Reading the edits to a nanobody against an ArsC family protein

The starting design is a nanobody (VHH) that sits against a bacterial ArsC family protein, with all three of its CDR loops in contact.

Target sequence: MRILIGLKRCSTCKNVEKILKDKNLVYEYREIDKHRPTKDELSAWAKNYGVPLSKLFNTSGVIYREQHLAERRKSMSEDEQIELLAGNGMLVKRPILLSDEPGEPSILVGRDISKKIDAANAVSTAKN

Starting nanobody: QVQLQESGGGLVQSGGSLRLSCAASRNIFSIYSTGWYRQAPGNQRELVASIIAGVTTLYVDSVKGRFTISRDIAENTVYLQMNSLNPEDTAVYYCKGLLRNRGVDEYYWGKGTQVTVSS

A model of the two together, with the target as the first chain:
């Protein structure tokens, strides 16, 4: 099973969705602005799955620039940054792909998703 | 080798509650994913609920709002709290775990626990 966390109007998210559908890969869609990543999720991804906090921020986004987060983050602890991300799903990098499928990375963020999906063999979740 | 053991199944009346437990022989619940599946007679085994990427929960639509998956990392145990049970929930419930070790994925299944919901 896969969960694609993204924004329906985001072109990168649309591209990943098209790739998953073209390969007949089963996934559930989670809208990042309606069901934003939780503090516990963000903490697990950063601390247990080795995703750098810099990759979890939507650094090309308007909110990131207007709030001067490139500078502000220099004085913030890891937990403070996680709290900031948990408070606003639009601040979180998208898309995010979570997978429990054999041979697939557990979590992929942004442009890494299409790169890794193109390299993987399609596997149906209806086997066995 | 990981062994999973389910418990907490039984007979319950419609509208009742049960709590299933899945104990692991070693700590696999902090690694990647664990979940609950069920199989009614004559049907294929189907997903009920899962925890993916450490803490992200997933539920099939038929159980949303009634079932809650949780885990206790210190006890190597995953739980399924089942509320507002109906006869259509009658099945053998299986625990599944995914261990990812040194780039190798291994799936482990429990032996199952019977849940029977009478009308």
């Amino acid at each position: 099973m896969r969960i694609l966390i993204g924004l329906k109007r985001c072109s990168t998210c649309k591209n990943v969705e098209k790739i998953l559908k073209d390969k007949n890969l089963v996934y559930e869609y989670r809208e990042i602005d309606k069901h934003r990543p939780t503090k516990d999720e963000l903490s697990a991804w950063a601390k247990n799955y080795g995703v750098p906090l810099s990759k979890l921020f939507n650094t090309s986004g308007v909110i990131y620039r207007e709030q001067h987060l490139a500078e502000r983050r220099k004085s913030m602890s890891e937990d403070e940054q996680i709290e900031l991300l948990a408070g606003n799903g639009m601040l979180v990098k998208r898309p995010i792909l979570l997978s429990d499928e054999p041979g697939e990375p557990s979590i992929l963020v942004g442009r890494d998703i299409s790169k890794k999906i193109d390299a993987a063999n399609a596997v149906s979740t209806a086997k066995n | 080798q990981v062994q999973l053991q389910e418990s907490g199944g039984g007979l319950v009346q419609s509208g009742g509650s049960l709590r299933l437990s899945c104990a692991a022989s070693r700590n696999i619940f902090s690694i990647y994913s664990t979940g609950w599946y069920r199989q009614a007679p004559g049907n294929q085994r189907e997903l009920v609920a899962s925890i993916i990427a450490g803490v992200t929960t997933l539920y099939v639509d038929s159980v949303k709002g009634r079932f809650t998956i949780s885990r206790d990392i210190a006890e190597n145990t995953v739980y399924l709290q089942m509320n507002s049970l109906n006869p259509e929930d009658t099945a053998v419930y299986y625990c599944k775990g995914l261990l990812r070790n040194r780039g190798v994925d291994e799936y482990y299944w429990g032996k199952g626990t019977q849940v029977t919901v009478s009308s």

Residues are numbered sequentially along each chain, without an antibody numbering scheme. Every structure and binding effect described here is computed, and none is measured.

The nanobody's CDR2 lies across the target's strands and a neighboring helix. Its I52, A53 and L58 cover target M1, I3, E28 and L98, while V55 and T56 meet target D40 and E41. In CDR1, Y32 lies between target Y49 and the stretch from S99 to S106, which includes an acidic loop. CDR3 reaches that loop through its own L98, R100, D105 and Y107. Each mutant is made from the working design, the best so far, and compared with it. Edits always refer to the nanobody.

1. The first mutant is Y32R+G54Y. Y32 rests against target Y49, S99, D100 and S106 and hydrogen-bonds along that stretch, while G54 offers only a backbone hydrogen bond to target Y49. The pair outperforms the start in silico and becomes the working design. R32 bonds to target S106 and the backbone of S99 and E104, although the nanobody's R100 loses its bonds to the loop. Y54 keeps the backbone bond and adds a ring against target A44, N48 and Y49. Positive charge plausibly suits the acidic loop, and the ring covers helix surface that glycine cannot, but either edit could account for the gain.

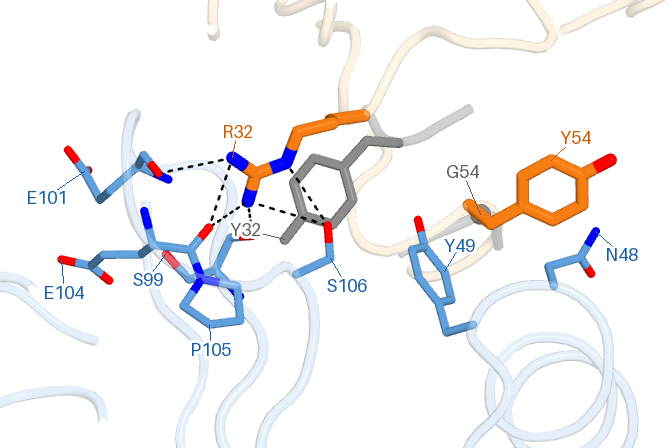
Y32R+G54Y near target N48, Y49, S99, E104 and S106, with old side chains in gray, new ones in orange and target residues in blue. Only one of the repeated predictions is pictured each time, with dashes for its possible hydrogen bonds; the text counts only contacts that most of the models share.

2. F29L replaces a CDR1 phenylalanine that has no lasting contact with the target. The edit is predicted to be neutral and is not kept. Leucine makes no stable contact either, so the interface probably has little use for the difference.

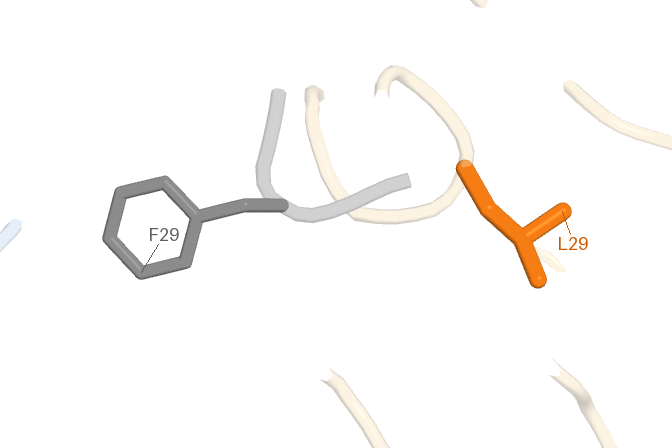
F29L, with the old nanobody overlaid on the new pose and no target residue near enough to draw.

3. A53K+Y54L changes neighbors in CDR2. A53 touches target L98, and Y54 lies along target A44, N48 and Y49. This mutant ranks far lower and is dropped. It cannot be placed reliably on the target, so its contacts are unknown. A long, charged lysine may not fit where alanine meets a hydrophobic residue, and leucine may cover the helix less well than tyrosine, but the effects cannot be separated.

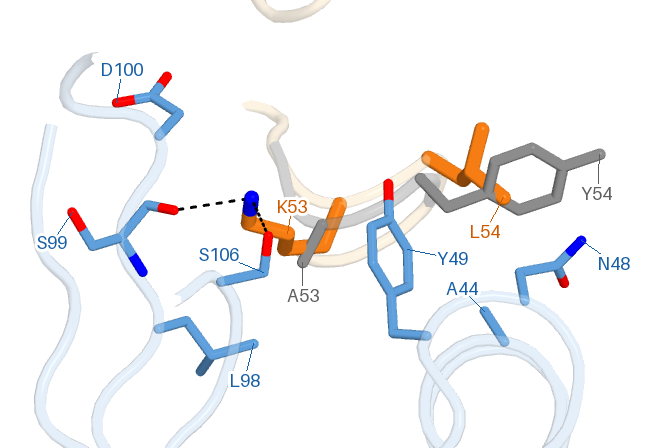
A53K+Y54L with target A44, N48, Y49 and L98.

4. F29Y+I31L alters CDR1 residues that do not consistently touch the target in the working design. Predicted affinity is higher, and both edits are carried forward. Neither new side chain engages the target, though the nanobody's R100 regains its hydrogen bond to the backbone of target E104. An indirect effect on loop shape is possible, but the contacts at the edited positions do not explain the gain.

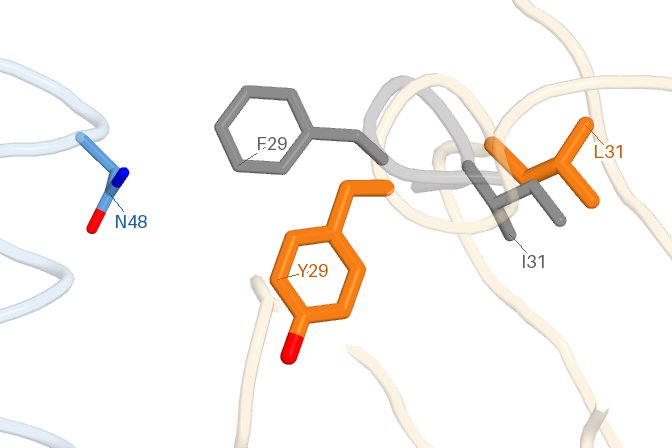
F29Y+I31L beside target N48.

5. D105L edits a CDR3 aspartate that sits against target P102, hydrogen-bonds to the backbone of G103 and pairs backbone to backbone with T125. The change is predicted to be severely damaging and is discarded. Leucine retains only the P102 contact, and the nanobody's R32 and R100 also lose parts of their hold on the loop. A hydrocarbon side chain cannot hydrogen-bond as aspartate does, which likely loosens the arrangement around it.

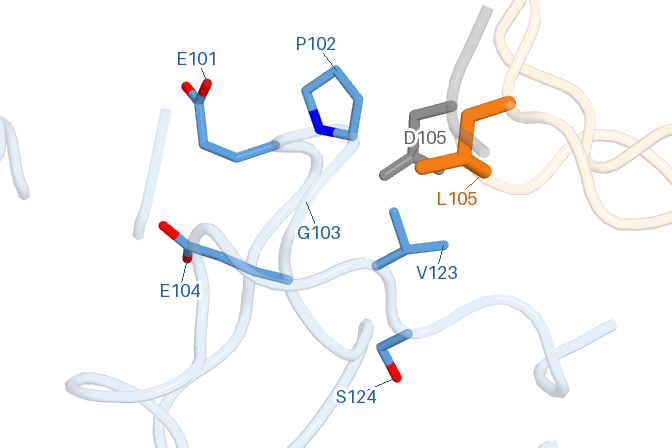
D105L at the target loop from E101 to E104.

6. In T34I+Y54G, T34 has no regular target contact, whereas Y54 covers target A44, N48 and Y49 and here also hydrogen-bonds to N48. The mutant underperforms in silico, so the working design stands. I34 makes no contact, G54 keeps just the backbone bond to target Y49, and the nanobody's D105 leaves target P102. Losing the ring is the likeliest cause, although T34I may contribute.

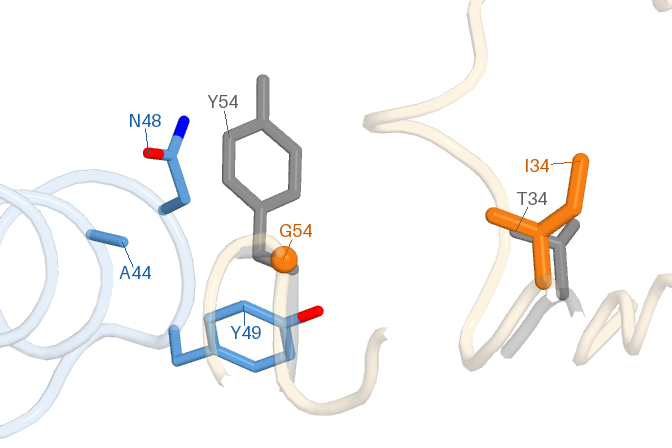
T34I+Y54G with target A44, N48 and Y49.

7. D105E lengthens the aspartate that meets target P102, G103 and T125 by one methylene, keeping its charge. It ranks much lower and is not adopted. Glutamate only grazes target P102 and G103, and the nanobody's R100 loses its bond to target E104. New contacts from the nanobody's L58 and Y107 do not compensate. Charge alone seems insufficient, and the length of the side chain probably matters too.

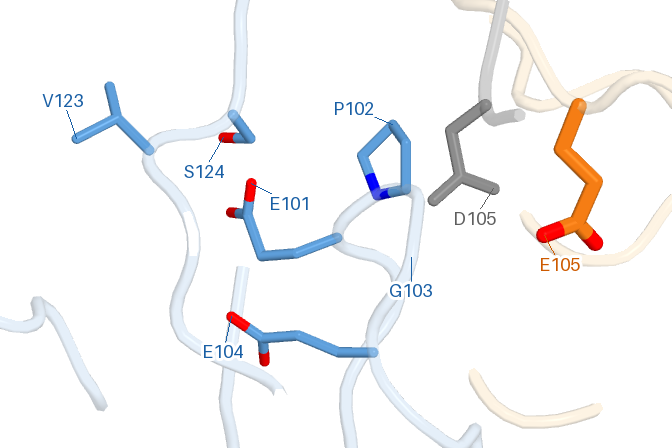
D105E near target E101, P102, G103 and E104.

8. L58P+L98D replaces the CDR2 leucine lying on target M1 and I3 and the CDR3 leucine touching target D100. The combination is predicted to be strongly deleterious and is set aside. No dependable pose emerges. Proline could distort the backbone, and aspartate could repel target D100, but this mutant cannot apportion the loss.

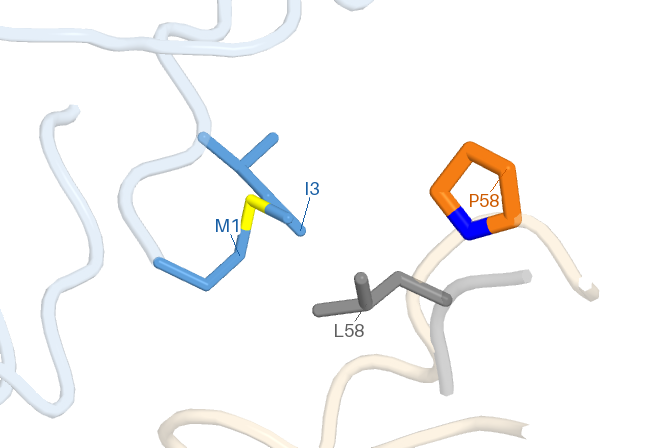
The L58P edit with target M1 and I3.

9. L58P now appears alone, again at the leucine covering target M1 and I3. Predicted affinity is lower, and leucine stays. Proline touches target E28 instead and the pose moves. The nanobody's I52, A53 and Y54 lose target I3, L98 and N48 respectively, while its Y29 reaches the helix. Leucine's reach over the hydrophobic patch appears to help seat all of CDR2.

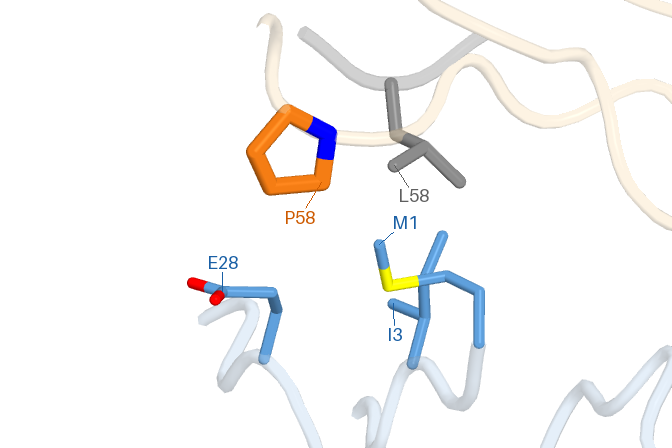
L58P with target M1, I3 and E28.

10. R32Y+Y54G restores the original residues at both positions. R32 hydrogen-bonds to target S106 and the backbone of S99, E101 and E104, and lies against D100. Y54 covers target A44, N48 and Y49. The reversal ranks lower and is not retained. Y32 still bonds to target S99 and S106 but not to E101 or E104, G54 scarcely reaches target Y49, and the nanobody's I52 loses target I3, L98 and D100. This supports the value of R32 and Y54 as a pair, without isolating either.

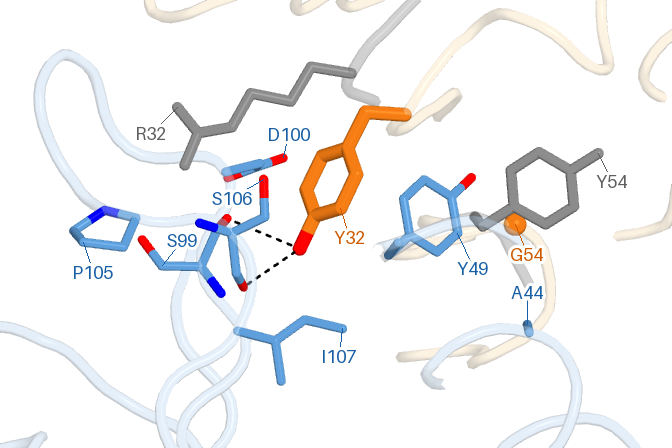
R32Y+Y54G among target A44, Y49, S99, D100 and S106.

11. Y107D changes a CDR3 tyrosine that touches A126 and makes backbone hydrogen bonds with T125 and K127, all in the target's C-terminal tail. The edit is predicted to be beneficial and joins the working design. D107 has no persistent target contact, so the contacts do not explain the improvement. They do suggest that holding the tail is dispensable.

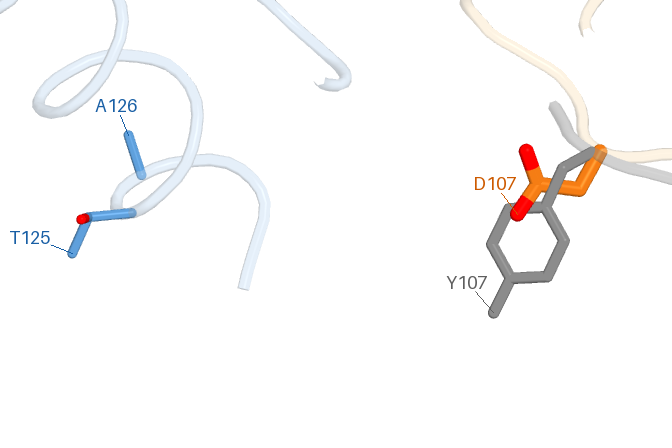
Y107D beside target T125 and A126.

12. L98D, by itself this time, replaces the nanobody leucine that rests on target D100. It underperforms by a wide margin in silico and is dropped. The new aspartate hardly meets target D100, and the nanobody's framework residue L47 loses target M1, though R32 and V55 gain contacts. Removing a nonpolar surface and placing one carboxylate near another are both likely costs.

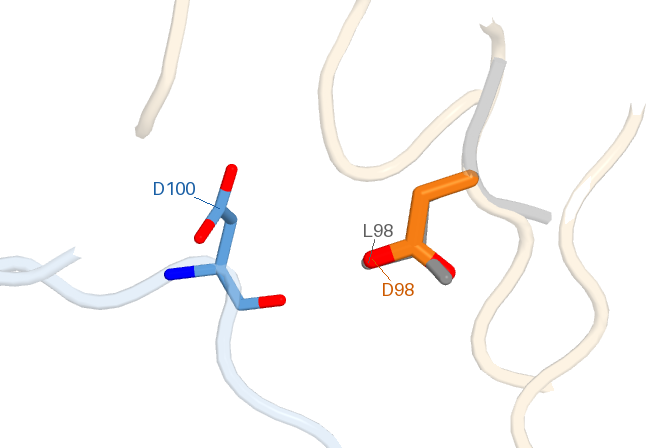
The nanobody's L98D edit next to target D100.

13. N101R+R102G edits CDR3 residues that keep no steady hold on the target. The pair is predicted to be tolerated, with essentially no change, and is not carried forward. Neither replacement makes a lasting contact. Moving an arginine by one position preserves the net charge, and this part of CDR3 seems to lie outside the interface.

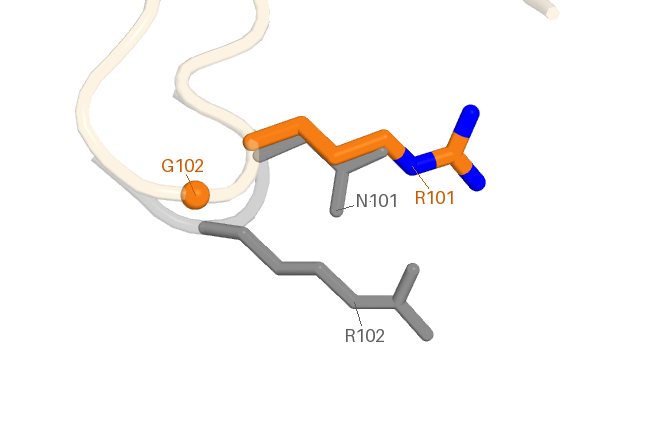
N101R+R102G, with no target residue within drawing distance.

14. Y59K+D105R combines a CDR2 tyrosine that only brushes target E28 with the aspartate that touches target P102 and bonds to G103. Predicted affinity is far lower, and neither edit is kept. K59 gains target M1 and a salt bridge to E28, but R105 holds P102 without the G103 bond. The pose shifts, taking the nanobody's I52 off target I3 and its Y54 off target N48. Earlier edits at 105 make D105R the main suspect, though Y59K is not tested alone. A new salt bridge need not improve the whole interface.

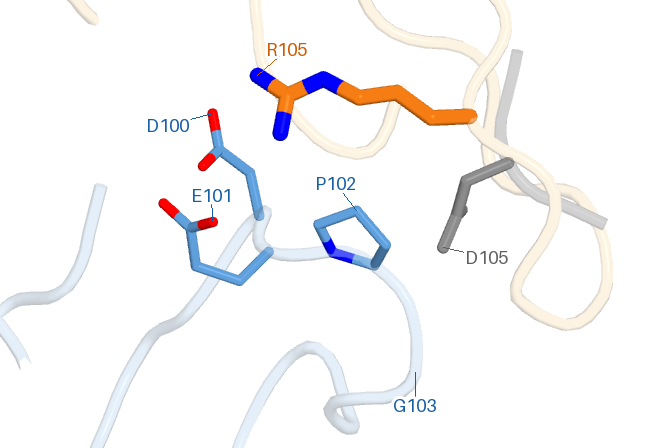
The D105R edit with target D100, E101, P102 and G103.

15. D105E is tried again, now with D107 present, at the aspartate contacting target P102 and G103. The mutant ranks lower, and aspartate remains. This time glutamate keeps both the P102 contact and the G103 hydrogen bond, and the loss is smaller than before. The contacts do not explain the remaining penalty, though a longer, more flexible chain may be costlier to hold in place.

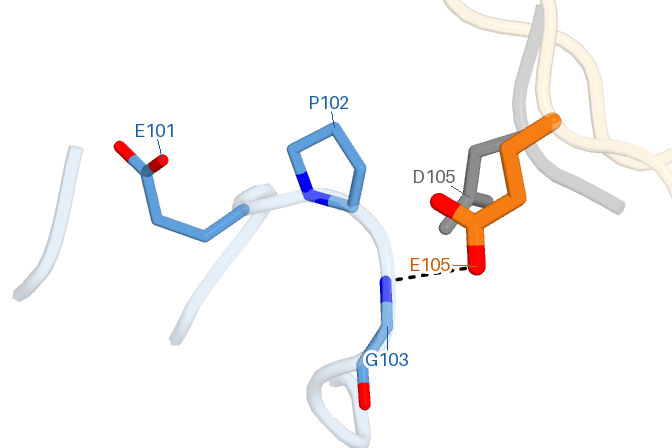
D105E with target E101, P102 and G103.

16. L58P is also revisited with D107 present, replacing the leucine over target M1 and I3. It is predicted to be deleterious and is not adopted. Proline again meets target E28, while the nanobody's L47, I52 and A53 lose target M1, I3 and L98 respectively. Its Y29 gains contacts on the helix, which apparently cannot replace the lost hydrophobic packing.

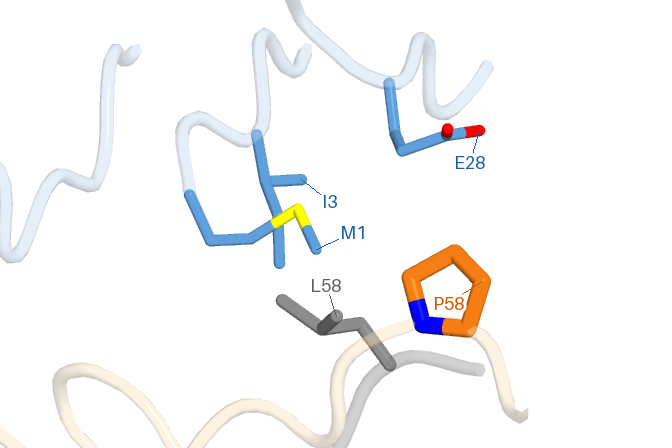
L58P beside target M1, I3 and E28.

The best design overall is the working design from mutant 11, carrying F29Y+I31L+Y32R+G54Y+Y107D. It far outperforms the start in silico, and its interface is predicted with confidence.

Final nanobody: QVQLQESGGGLVQSGGSLRLSCAASRNIYSLRSTGWYRQAPGNQRELVASIIAYVTTLYVDSVKGRFTISRDIAENTVYLQMNSLNPEDTAVYYCKGLLRNRGVDEDYWGKGTQVTVSS

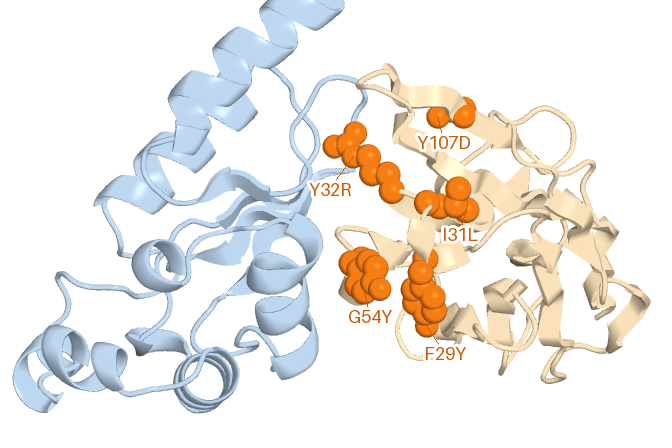
The whole final complex, with the target in pale blue, the nanobody in pale orange and side chains that differ from the start as orange spheres.

At the target's acidic loop, the predictions favor well-placed hydrogen bonds. The nanobody's R32 reaches along the backbone, supported by S33 at target D100 and R100 at target E104. Nanobody position 105 prefers a short aspartate at target P102 and G103, and position 98 prefers nonpolar leucine to an acid beside target D100.

On the target's strands, the favored arrangement is hydrophobic, with the nanobody's L47, I52, A53 and L58 covering target M1, I3 and L98. On the helix, it is a tyrosine at 54 against target A44, N48 and Y49, although the evidence for Y54, like that for R32, comes from combined edits. The nanobody's V55 and T56 meet target D40 and E41 but are untested. Its positions 29, 31, 101, 102 and 107 need no direct contact.

The predictions argue against proline at 58, aspartate at 98, and leucine or glutamate at 105. With less certainty, because they appear only alongside other edits, they also disfavor lysine at 53, glycine or leucine at 54, and arginine at 105.